Mutating a minibinder against PhnB

The target was the PhnB protein from Microbacteriaceae.

Target sequence: MSISLNPYLNFHGTASDALEFYHSVLGGEIRLMQYDSIPGMMGDPAEAEKIMHGQIDTPDRLTIMAADYPSSMADAPDAAASGHSVCVSGDDADRIRALWEGLSQGAQIREPFETAPWGDTFGMLADRFGVPWMFSLAPQAGADSPS

Starting binder sequence: GRWRIRARREDDPNGVLWVARAIWEADDDDDDDETYDLRVYRNGTRVRVKMTDPDGRTVFSTIFRLPQ

Predicted starting complex, target first:
């Protein structure tokens, strides 16, 4: 028996661009399945290259899924409009800082990634696709360690 | 890697059903291809999609709508 939880981000035609960007930052394996994977399913050729389902799986067990709404769902809220954030948290400073720096490219920084008086480092951004992210890095041991 | 999908349409009195084999073809000749079941069912405006692995576990499942 198993269970899993991961973000599923919806776009209006830019899911491939978003996942390729996230893959360039996260690494891992990217898999994209277009709406034209089954001939005759969609009818309208404008839908053909949109992403019916895509995902990234990383060696450190991060998973992001994404898709494009077909044009019939033009009013559906995309990931930028949803009010939800993708939260990255942990104690791996090198990995978390690298992800912040990568996702910051073309982003709107909402809260700079800065260390609080209690030692946590926290930041918020909307990435180049408008998707909100939050980053939390646990206090780093050894900054003032006695020898 | 890339998807290769071989689908057939099944008879259904209420809608359109596609049953497909979806093969993830690895880029490296040393890596094995991975085979999945993909099912797509349209009834009216609603389209349901489900992919499962060989153990029967859901890889993903979704619903979207098309015009009538």
């Amino acid at each position: 028996m198993s269970i899993s939880l991961n973000p599923y981000l919806n776009f209006h035609g830019t899911a491939s661009d978003a996942l390729e960007f996230y893959h360039s930052v996260l690494g891992g394996e990217i898999r994209l399945m277009q709406y034209d994977s089954i001939p005759g399913m969609m009818g309208d050729p404008a839908e053909a290259e949109k992403i019916m389902h895509g995902q990234i799986d990383t060696p450190d067990r991060l998973t992001i899924m994404a898709a494009d709404y077909p044009s019939s769902m033009a009013d559906a809220p995309d990931a930028a409009a949803s009010g939800h954030s993708v939260c990255v948290s942990g104690d791996d400073a090198d990995r978390i800082r690298a992800l912040w720096e990568g996702l910051s490219q073309g982003a709107q920084i909402r809260e700079p990634f800065e260390t609080a008086p209690w030692g946590d480092t926290f930041g918020m951004l909307a990435d180049r696709f408008g998707v909100p992210w939050m980053f939390s890095l646990a206090p780093q041991a050894g900054a003032d360690s006695p020898s | 890697g890339r998807w290769r999908i071989r689908a057939r349409r099944e008879d259904d009195p209420n809608g359109v059903l596609w049953v497909a084999r979806a093969i993830w073809e690895a880029d490296d000749d040393d890596d094995d291809d991975e085979t999945y079941d993909l099912r797509v069912y349209r009834n009216g405006t609603r389209v349901r999609v489900k992919m499962t692995d060989p153990d029967g576990r859901t890889v993903f499942s979704t619903i979207f709508r098309l015009p009538q």

All the structures and changes in binding described here were predicted by computation, and none was measured.

The first step made two mutations in the binder, Leu38→Phe and Phe60→Met. With this pair, the predicted affinity for the target fell sharply. Leu38, on the binder's third strand, had rested against the target's Met33, and Phe60, on the fifth strand, against the target's His53. The variant could not be placed on the target with confidence, and either mutation might have been responsible. The starting design remained the running best.

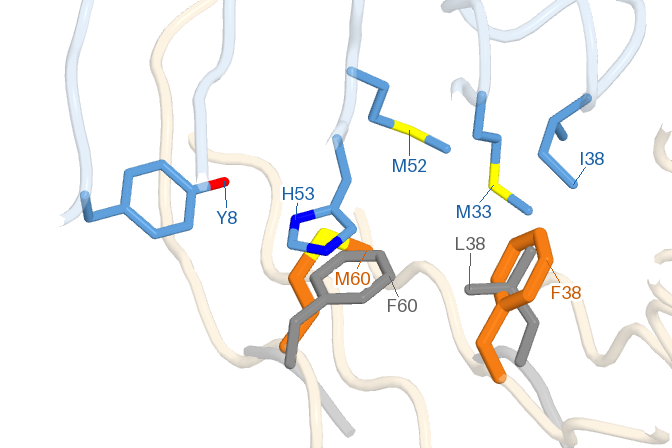
Leu38→Phe and Phe60→Met near the target's Met33 and His53, with old side chains in gray, new ones in orange and target residues in blue. Here and below, any dashes link polar atoms that lie close in one sampled model; only those that persist from model to model count as bonds in the text.

The second step was Leu38→Glu, and with it included, the binder was expected to underperform the running best by a wide margin. Again no reliable bound structure emerged. Leucine had offered the target's Met33 a nonpolar surface, whereas glutamate brings a charge that is costly to take out of water. That mismatch is a likely explanation, and Leu38 stayed.

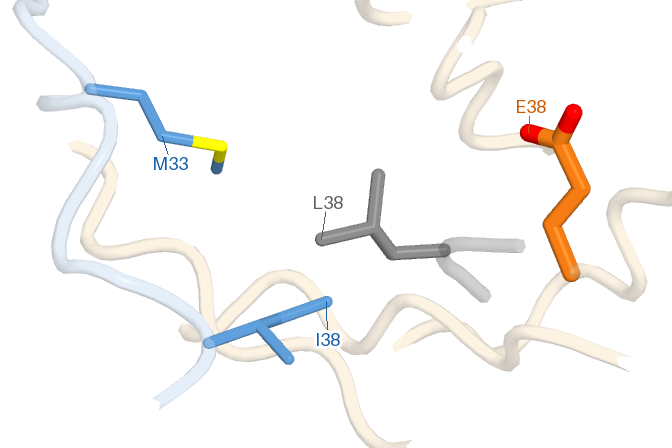
Leu38→Glu laid onto the earlier design's pose, beside the target's Met33 and Ile38.

Next came Phe60→Val on its own. In this binder, the mutation greatly reduced predicted binding. The phenylalanine ring had lain against the target's His53, and with valine there the position of the whole binder became uncertain. Valine is hydrophobic and well suited to a strand, but it is short and has no flat face, so it probably could not replace the ring. Phe60 was kept.

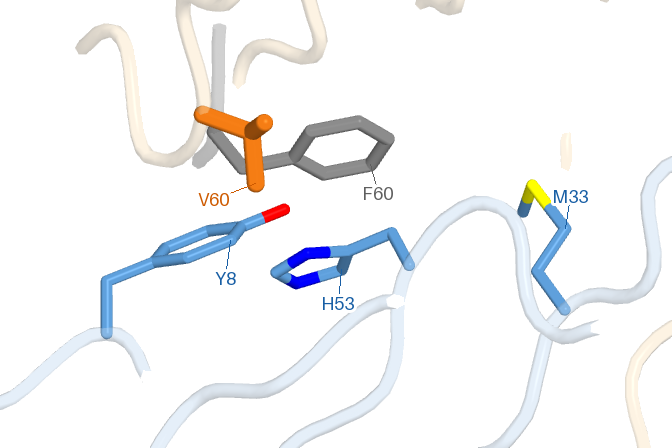
Phe60→Val with the target's Tyr8, Met33 and His53.

Carrying Val49→Ile, the binder was predicted to bind about as well as the running best. On the fourth strand, the old and new side chains both touched the target's Met52. Elsewhere, the binder's Ala7 lost touch with the target's Ile38, and its Phe64 with Met52. There seemed to be room for an extra carbon but no reward for it, so the mutation was not adopted.

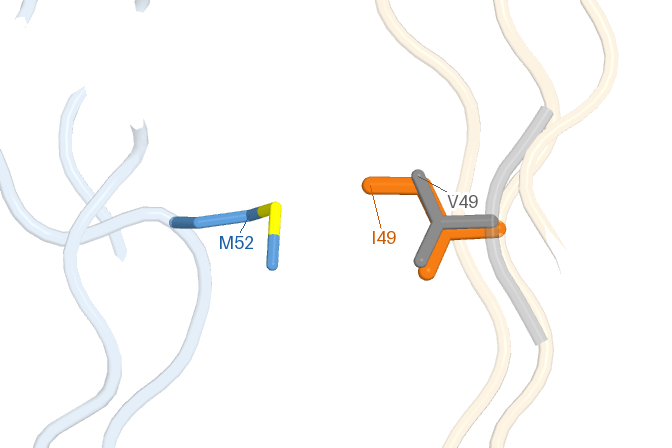
Val49→Ile next to the target's Met52.

With Ile5→Ala and Phe64→Ser together, the computed affinity dropped steeply. Ile5, on the binder's first strand, had touched the target's Met33 and Ser37. Phe64, on the fifth, had sat among the target's Tyr35, Met42, Met52 and Pro70. Both replacements removed nonpolar bulk, which may be why no dependable pose was found, although their effects could not be separated. Neither was carried forward.

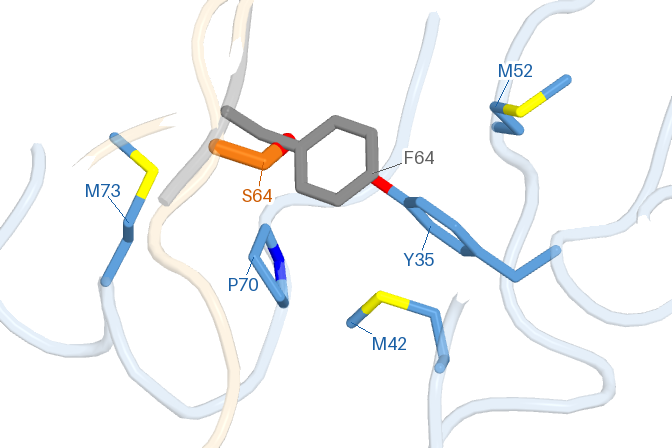
Phe64→Ser among the target's Tyr35, Met42, Met52, Pro70 and Met73.

The following step combined Trp18→Leu, Trp24→Glu, Phe60→Ser and Phe64→Val. As long as these were included, the binder was predicted to fall far short of the running best. On its second strand, Trp18 had covered the target's Ile38 and Met41, while Trp24 had hydrogen-bonded to Glu29 and leaned on Arg31. The rings at binder positions 60 and 64 went too, and the bound arrangement became unclear. Losing so much aromatic surface was a plausible cause, but no single mutation could be blamed, and the set was dropped.

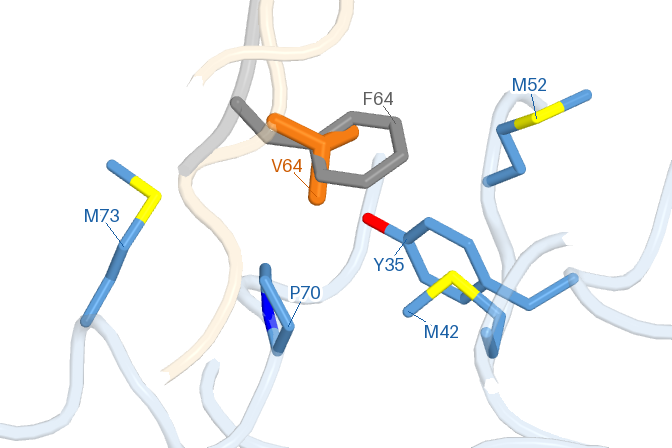
Phe64→Val laid onto the earlier design's pose, with the target's Tyr35, Met42, Met52, Pro70 and Met73.

Then came Thr62→Arg, which boosted predicted binding. Threonine, on the binder's fifth strand, had only grazed the target's Tyr8. Arginine hydrogen-bonded to the target's Tyr35 and to the backbone of Met52, and it also lay against Ala67. Its long side chain ends in a group rich in hydrogen-bond donors, so it apparently reached partners that threonine was too short to use. Although the binder's Phe64 no longer touched Met52, this design became the running best.

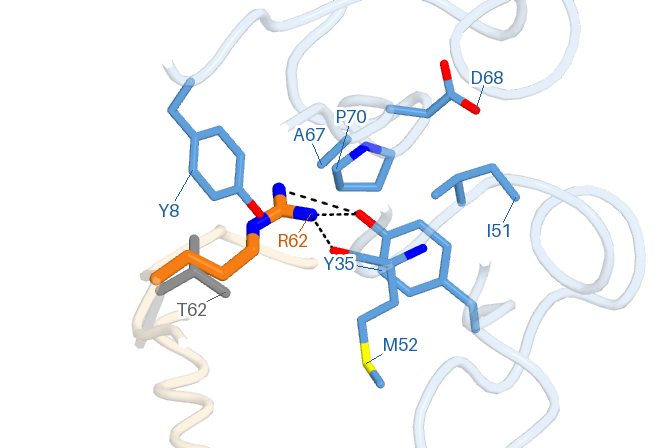
Thr62→Arg with nearby target residues, including Tyr8, Tyr35, Met52 and Ala67.

Carrying Tyr36→Gly, the binder was modelled as binding far worse than the running best. Tyr36, on the third strand, had hydrogen-bonded to the target's Arg31, and glycine made no lasting contact. The binder's Trp24 also lost its hydrogen bond to the target's Glu29, and its Leu66 left Pro70. New backbone hydrogen bonds, from the binder's Gly1 and Trp3 to the target's Ile30 and Leu32, evidently did not compensate. Glycine may have loosened the strand as well as removing a partner for Arg31. Tyr36 stayed.

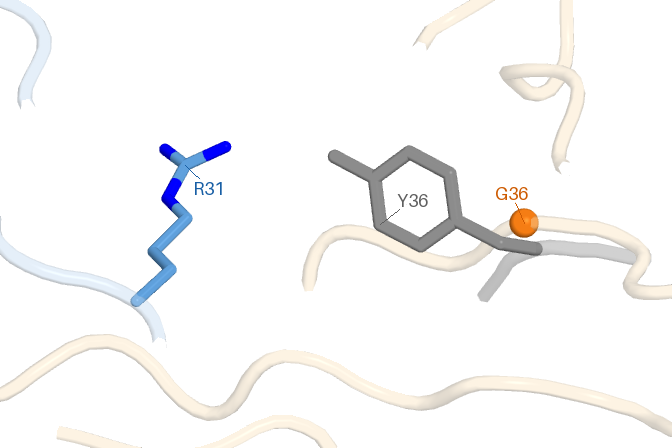
Tyr36→Gly beside the target's Arg31.

With Trp24→Tyr and Arg42→Asp, the predicted affinity fell. Tyrosine still leaned on the target's Arg31, but it hydrogen-bonded to the backbone of Ile30, where tryptophan had bonded to Glu29. On the binder's third strand, Arg42 had just brushed the target's Met41, and aspartate held no regular contact. The binder's Leu66 also came away from the target's Pro70. The cost could have come from the smaller ring, the reversed charge or both, and the pair was set aside.

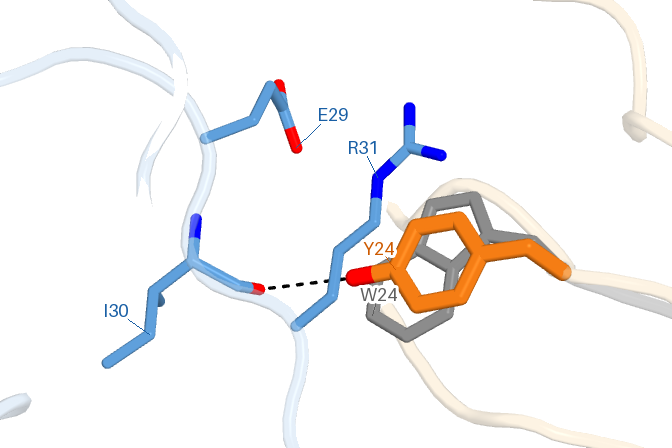
Trp24→Tyr with the target's Glu29, Ile30 and Arg31.

The next step tried Phe60→Gln, and with it in place the binder was expected to trail the running best by a long way. The phenylalanine that had lain against the target's His53 was gone, and the variant had no trustworthy pose. Glutamine is longer than valine and can form hydrogen bonds, yet it too was a poor substitute. This suggested that the site needed the broad, nonpolar ring itself, and Phe60 was retained.

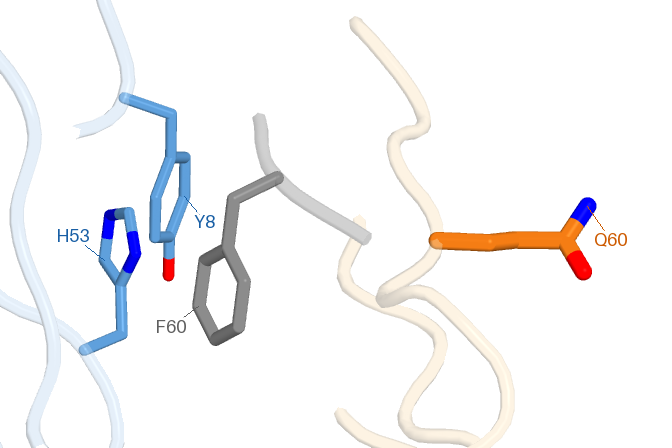
Phe60→Gln laid onto the earlier design's pose, near the target's Tyr8 and His53.

In this binder, Phe64→Leu together with Leu66→Ala strengthened predicted binding. Leu64 kept the contacts with the target's Tyr35 and Met42 and exchanged Pro70 for Met73. Ala66, in the loop after the fifth strand, kept Met42 and gave up Pro70. Elsewhere, the binder's Arg42 gained hydrogen bonds to the target's backbone at Met41 and Met42, and its Arg62 gained one to the backbone of Asp68, while its Ile5 lost Met33.

Smaller side chains that were still nonpolar may have let the binder settle where its arginines could reach that backbone. Neither mutation was tried alone, so the credit belonged to the pair, and both entered the new running best.

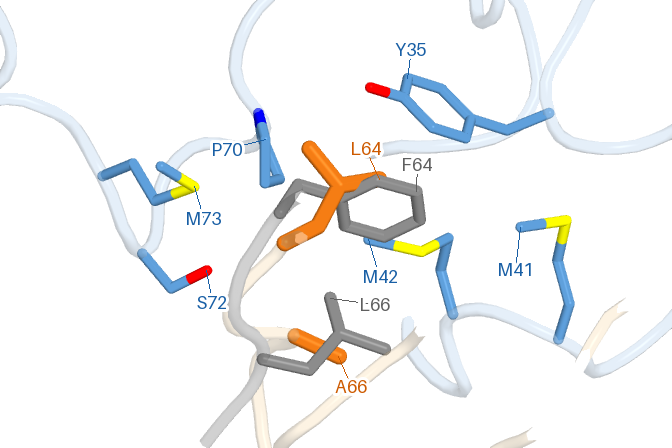
Phe64→Leu and Leu66→Ala with target residues including Tyr35, Met42, Pro70 and Met73.

Carrying Ile5→Val, Glu10→Val, Pro13→Asp and Tyr41→His, the binder was predicted to bind better than the running best. Val5 touched the target's Ser37, just as isoleucine had. Binder positions 10 on the first strand, 13 in a loop and 41 on the third strand had no persistent contact with the target before or after. The binder's Phe60 did gain a contact with the target's Met52, but the contacts did not clearly explain the improvement. All four mutations passed into the running best.

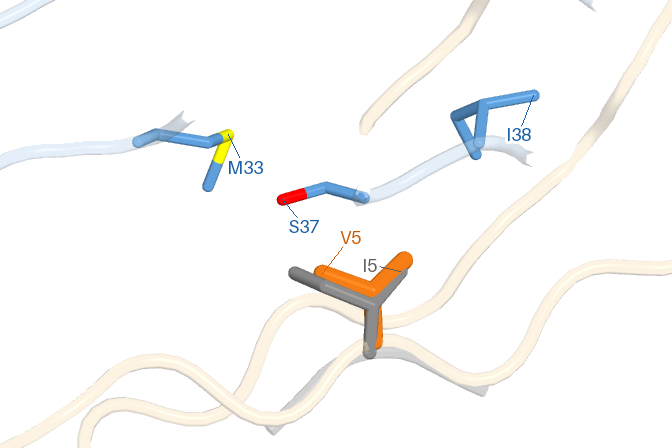
Ile5→Val near the target's Met33, Ser37 and Ile38.

With Arg42→Glu, Val49→Phe, Met51→Lys and Phe60→Tyr, the computed affinity fell a long way. The binder shifted on the target, and Glu42 made none of the backbone hydrogen bonds that arginine had, as expected of a side chain lacking donors. Phe49 lay against the target's Met33 and His53, leaving Met52 to the binder's Val47. Lys51, on the fourth strand, lost methionine's faint contact with Met33, and Tyr60 only skimmed the target's His53 and Gln55.

The binder's Arg62 also lost the target's Tyr35 and Ala67, and its Leu38 lost Ile38. The larger ring at position 49 might have displaced the binder, but any of the four mutations could have contributed, and none was kept.

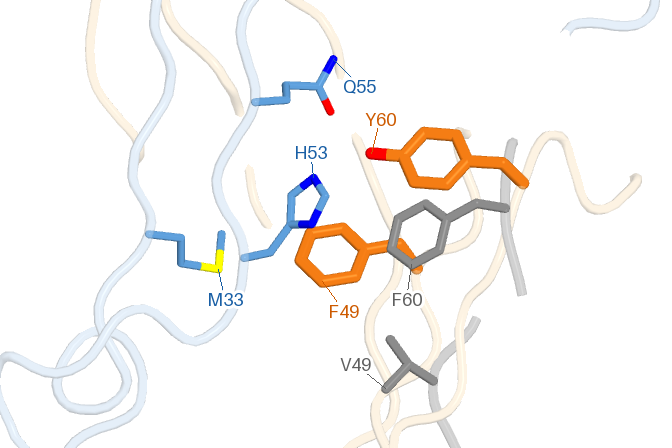
Val49→Phe and Phe60→Tyr with the target's Met33, His53 and Gln55, the old binder laid onto the new pose.

When Val40→Phe was included, the binder was predicted to underperform the running best. Valine, on the third strand, had touched the target's Met41, and phenylalanine spread across Ile38, Gly40 and Met41. The binder's Met51 gained a contact with the target's Met33, but its Trp18 lost Gly40. The new ring perhaps competed with the tryptophan for the same target loop, so that a residue with wider contacts still made a poorer fit. Val40 stayed.

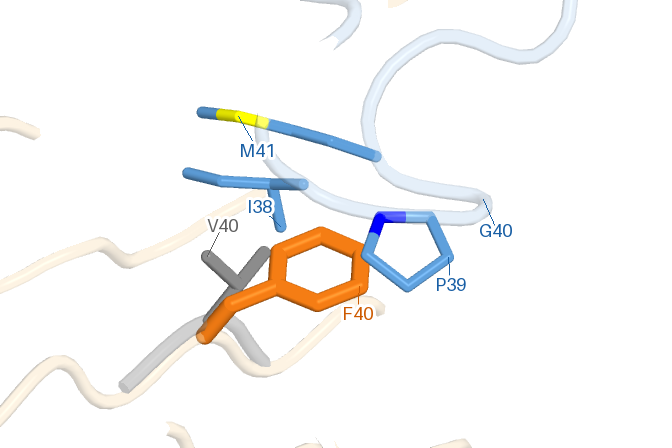
Val40→Phe against the target's Ile38, Pro39, Gly40 and Met41.

In this binder, Ile23→Thr combined with Asp55→Asn reduced predicted binding. Position 23 lay on the binder's second strand and position 55 in a loop, and neither held a steady contact with the target in either form. The binder's Phe60 lost touch with the target's Met52, but the contacts offered no firm explanation. The running best was unchanged.

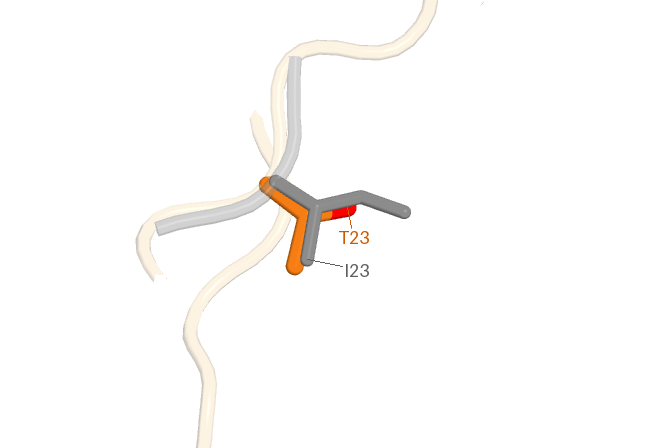
Ile23→Thr, with no target residue close enough to be drawn.

Carrying Thr58→Pro, the binder was expected to bind much like the running best. This loop position had no lasting contact with the target as threonine or as proline, and the loop seemed to tolerate the stiffer residue. The binder's Phe60 again lost the target's Met52, so that loss alone probably did not account for the previous step's result. The mutation was not adopted.

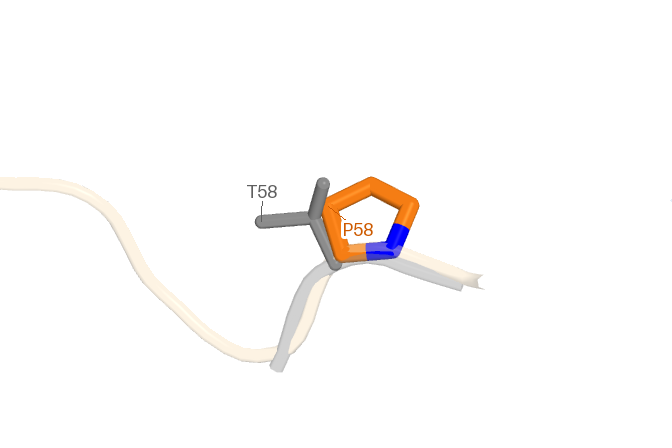
Thr58→Pro, with no target residue near enough to show.

With Asp55→Asn alone, the predicted affinity stayed about where it was. Neither side chain engaged the target, and the running best was retained. This pointed to Ile23→Thr as the likely cause of the earlier decline, perhaps because the more polar threonine disturbed the binder's own structure.

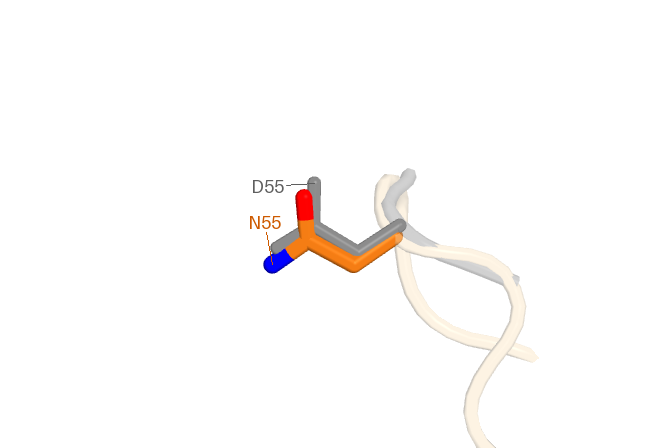
Asp55→Asn, with no target residue within drawing range.

The best design overall therefore carried Thr62→Arg, Phe64→Leu, Leu66→Ala, Ile5→Val, Glu10→Val, Pro13→Asp and Tyr41→His. It was predicted to bind far better than the starting design, and its interface was modelled with confidence.

Final binder sequence: GRWRVRARRVDDDNGVLWVARAIWEADDDDDDDETYDLRVHRNGTRVRVKMTDPDGRTVFSRILRAPQ

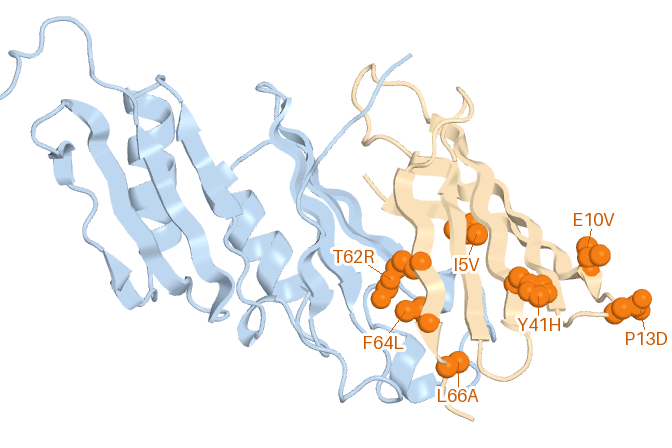
The whole final complex, with the target in pale blue, the binder in pale orange and the side chains that differ from the start as orange spheres.

So what did this target want from a binder? The predictions favored nonpolar side chains of the right size over its methionine-rich surface. That meant the binder's Phe60 against the target's His53 and Met52, Leu38 against Met33 and Ile38, and Trp18 with a compact Val40 over the loop around Met41. Valine or isoleucine served at binder position 49, and the smaller pairing of Leu64 and Ala66 was preferred beside the target's Met42.

Around those contacts, the predictions favored long hydrogen-bond donors, with the binder's Arg62 reaching the target's Tyr35 and nearby backbone, and its Arg42 meeting the backbone of Met41 and Met42. The target's Arg31 was held by the binder's Trp3, Trp24 and Tyr36 and by a salt bridge from Glu34, although Trp3 and Glu34 were never varied. The predictions argued against replacing the binder's Phe60, or putting glutamate at position 38, glycine at 36 or phenylalanine at 40. Less directly, they also argued against acidic residues at binder position 42 and threonine at 23, even though position 23 made no steady contact with the target.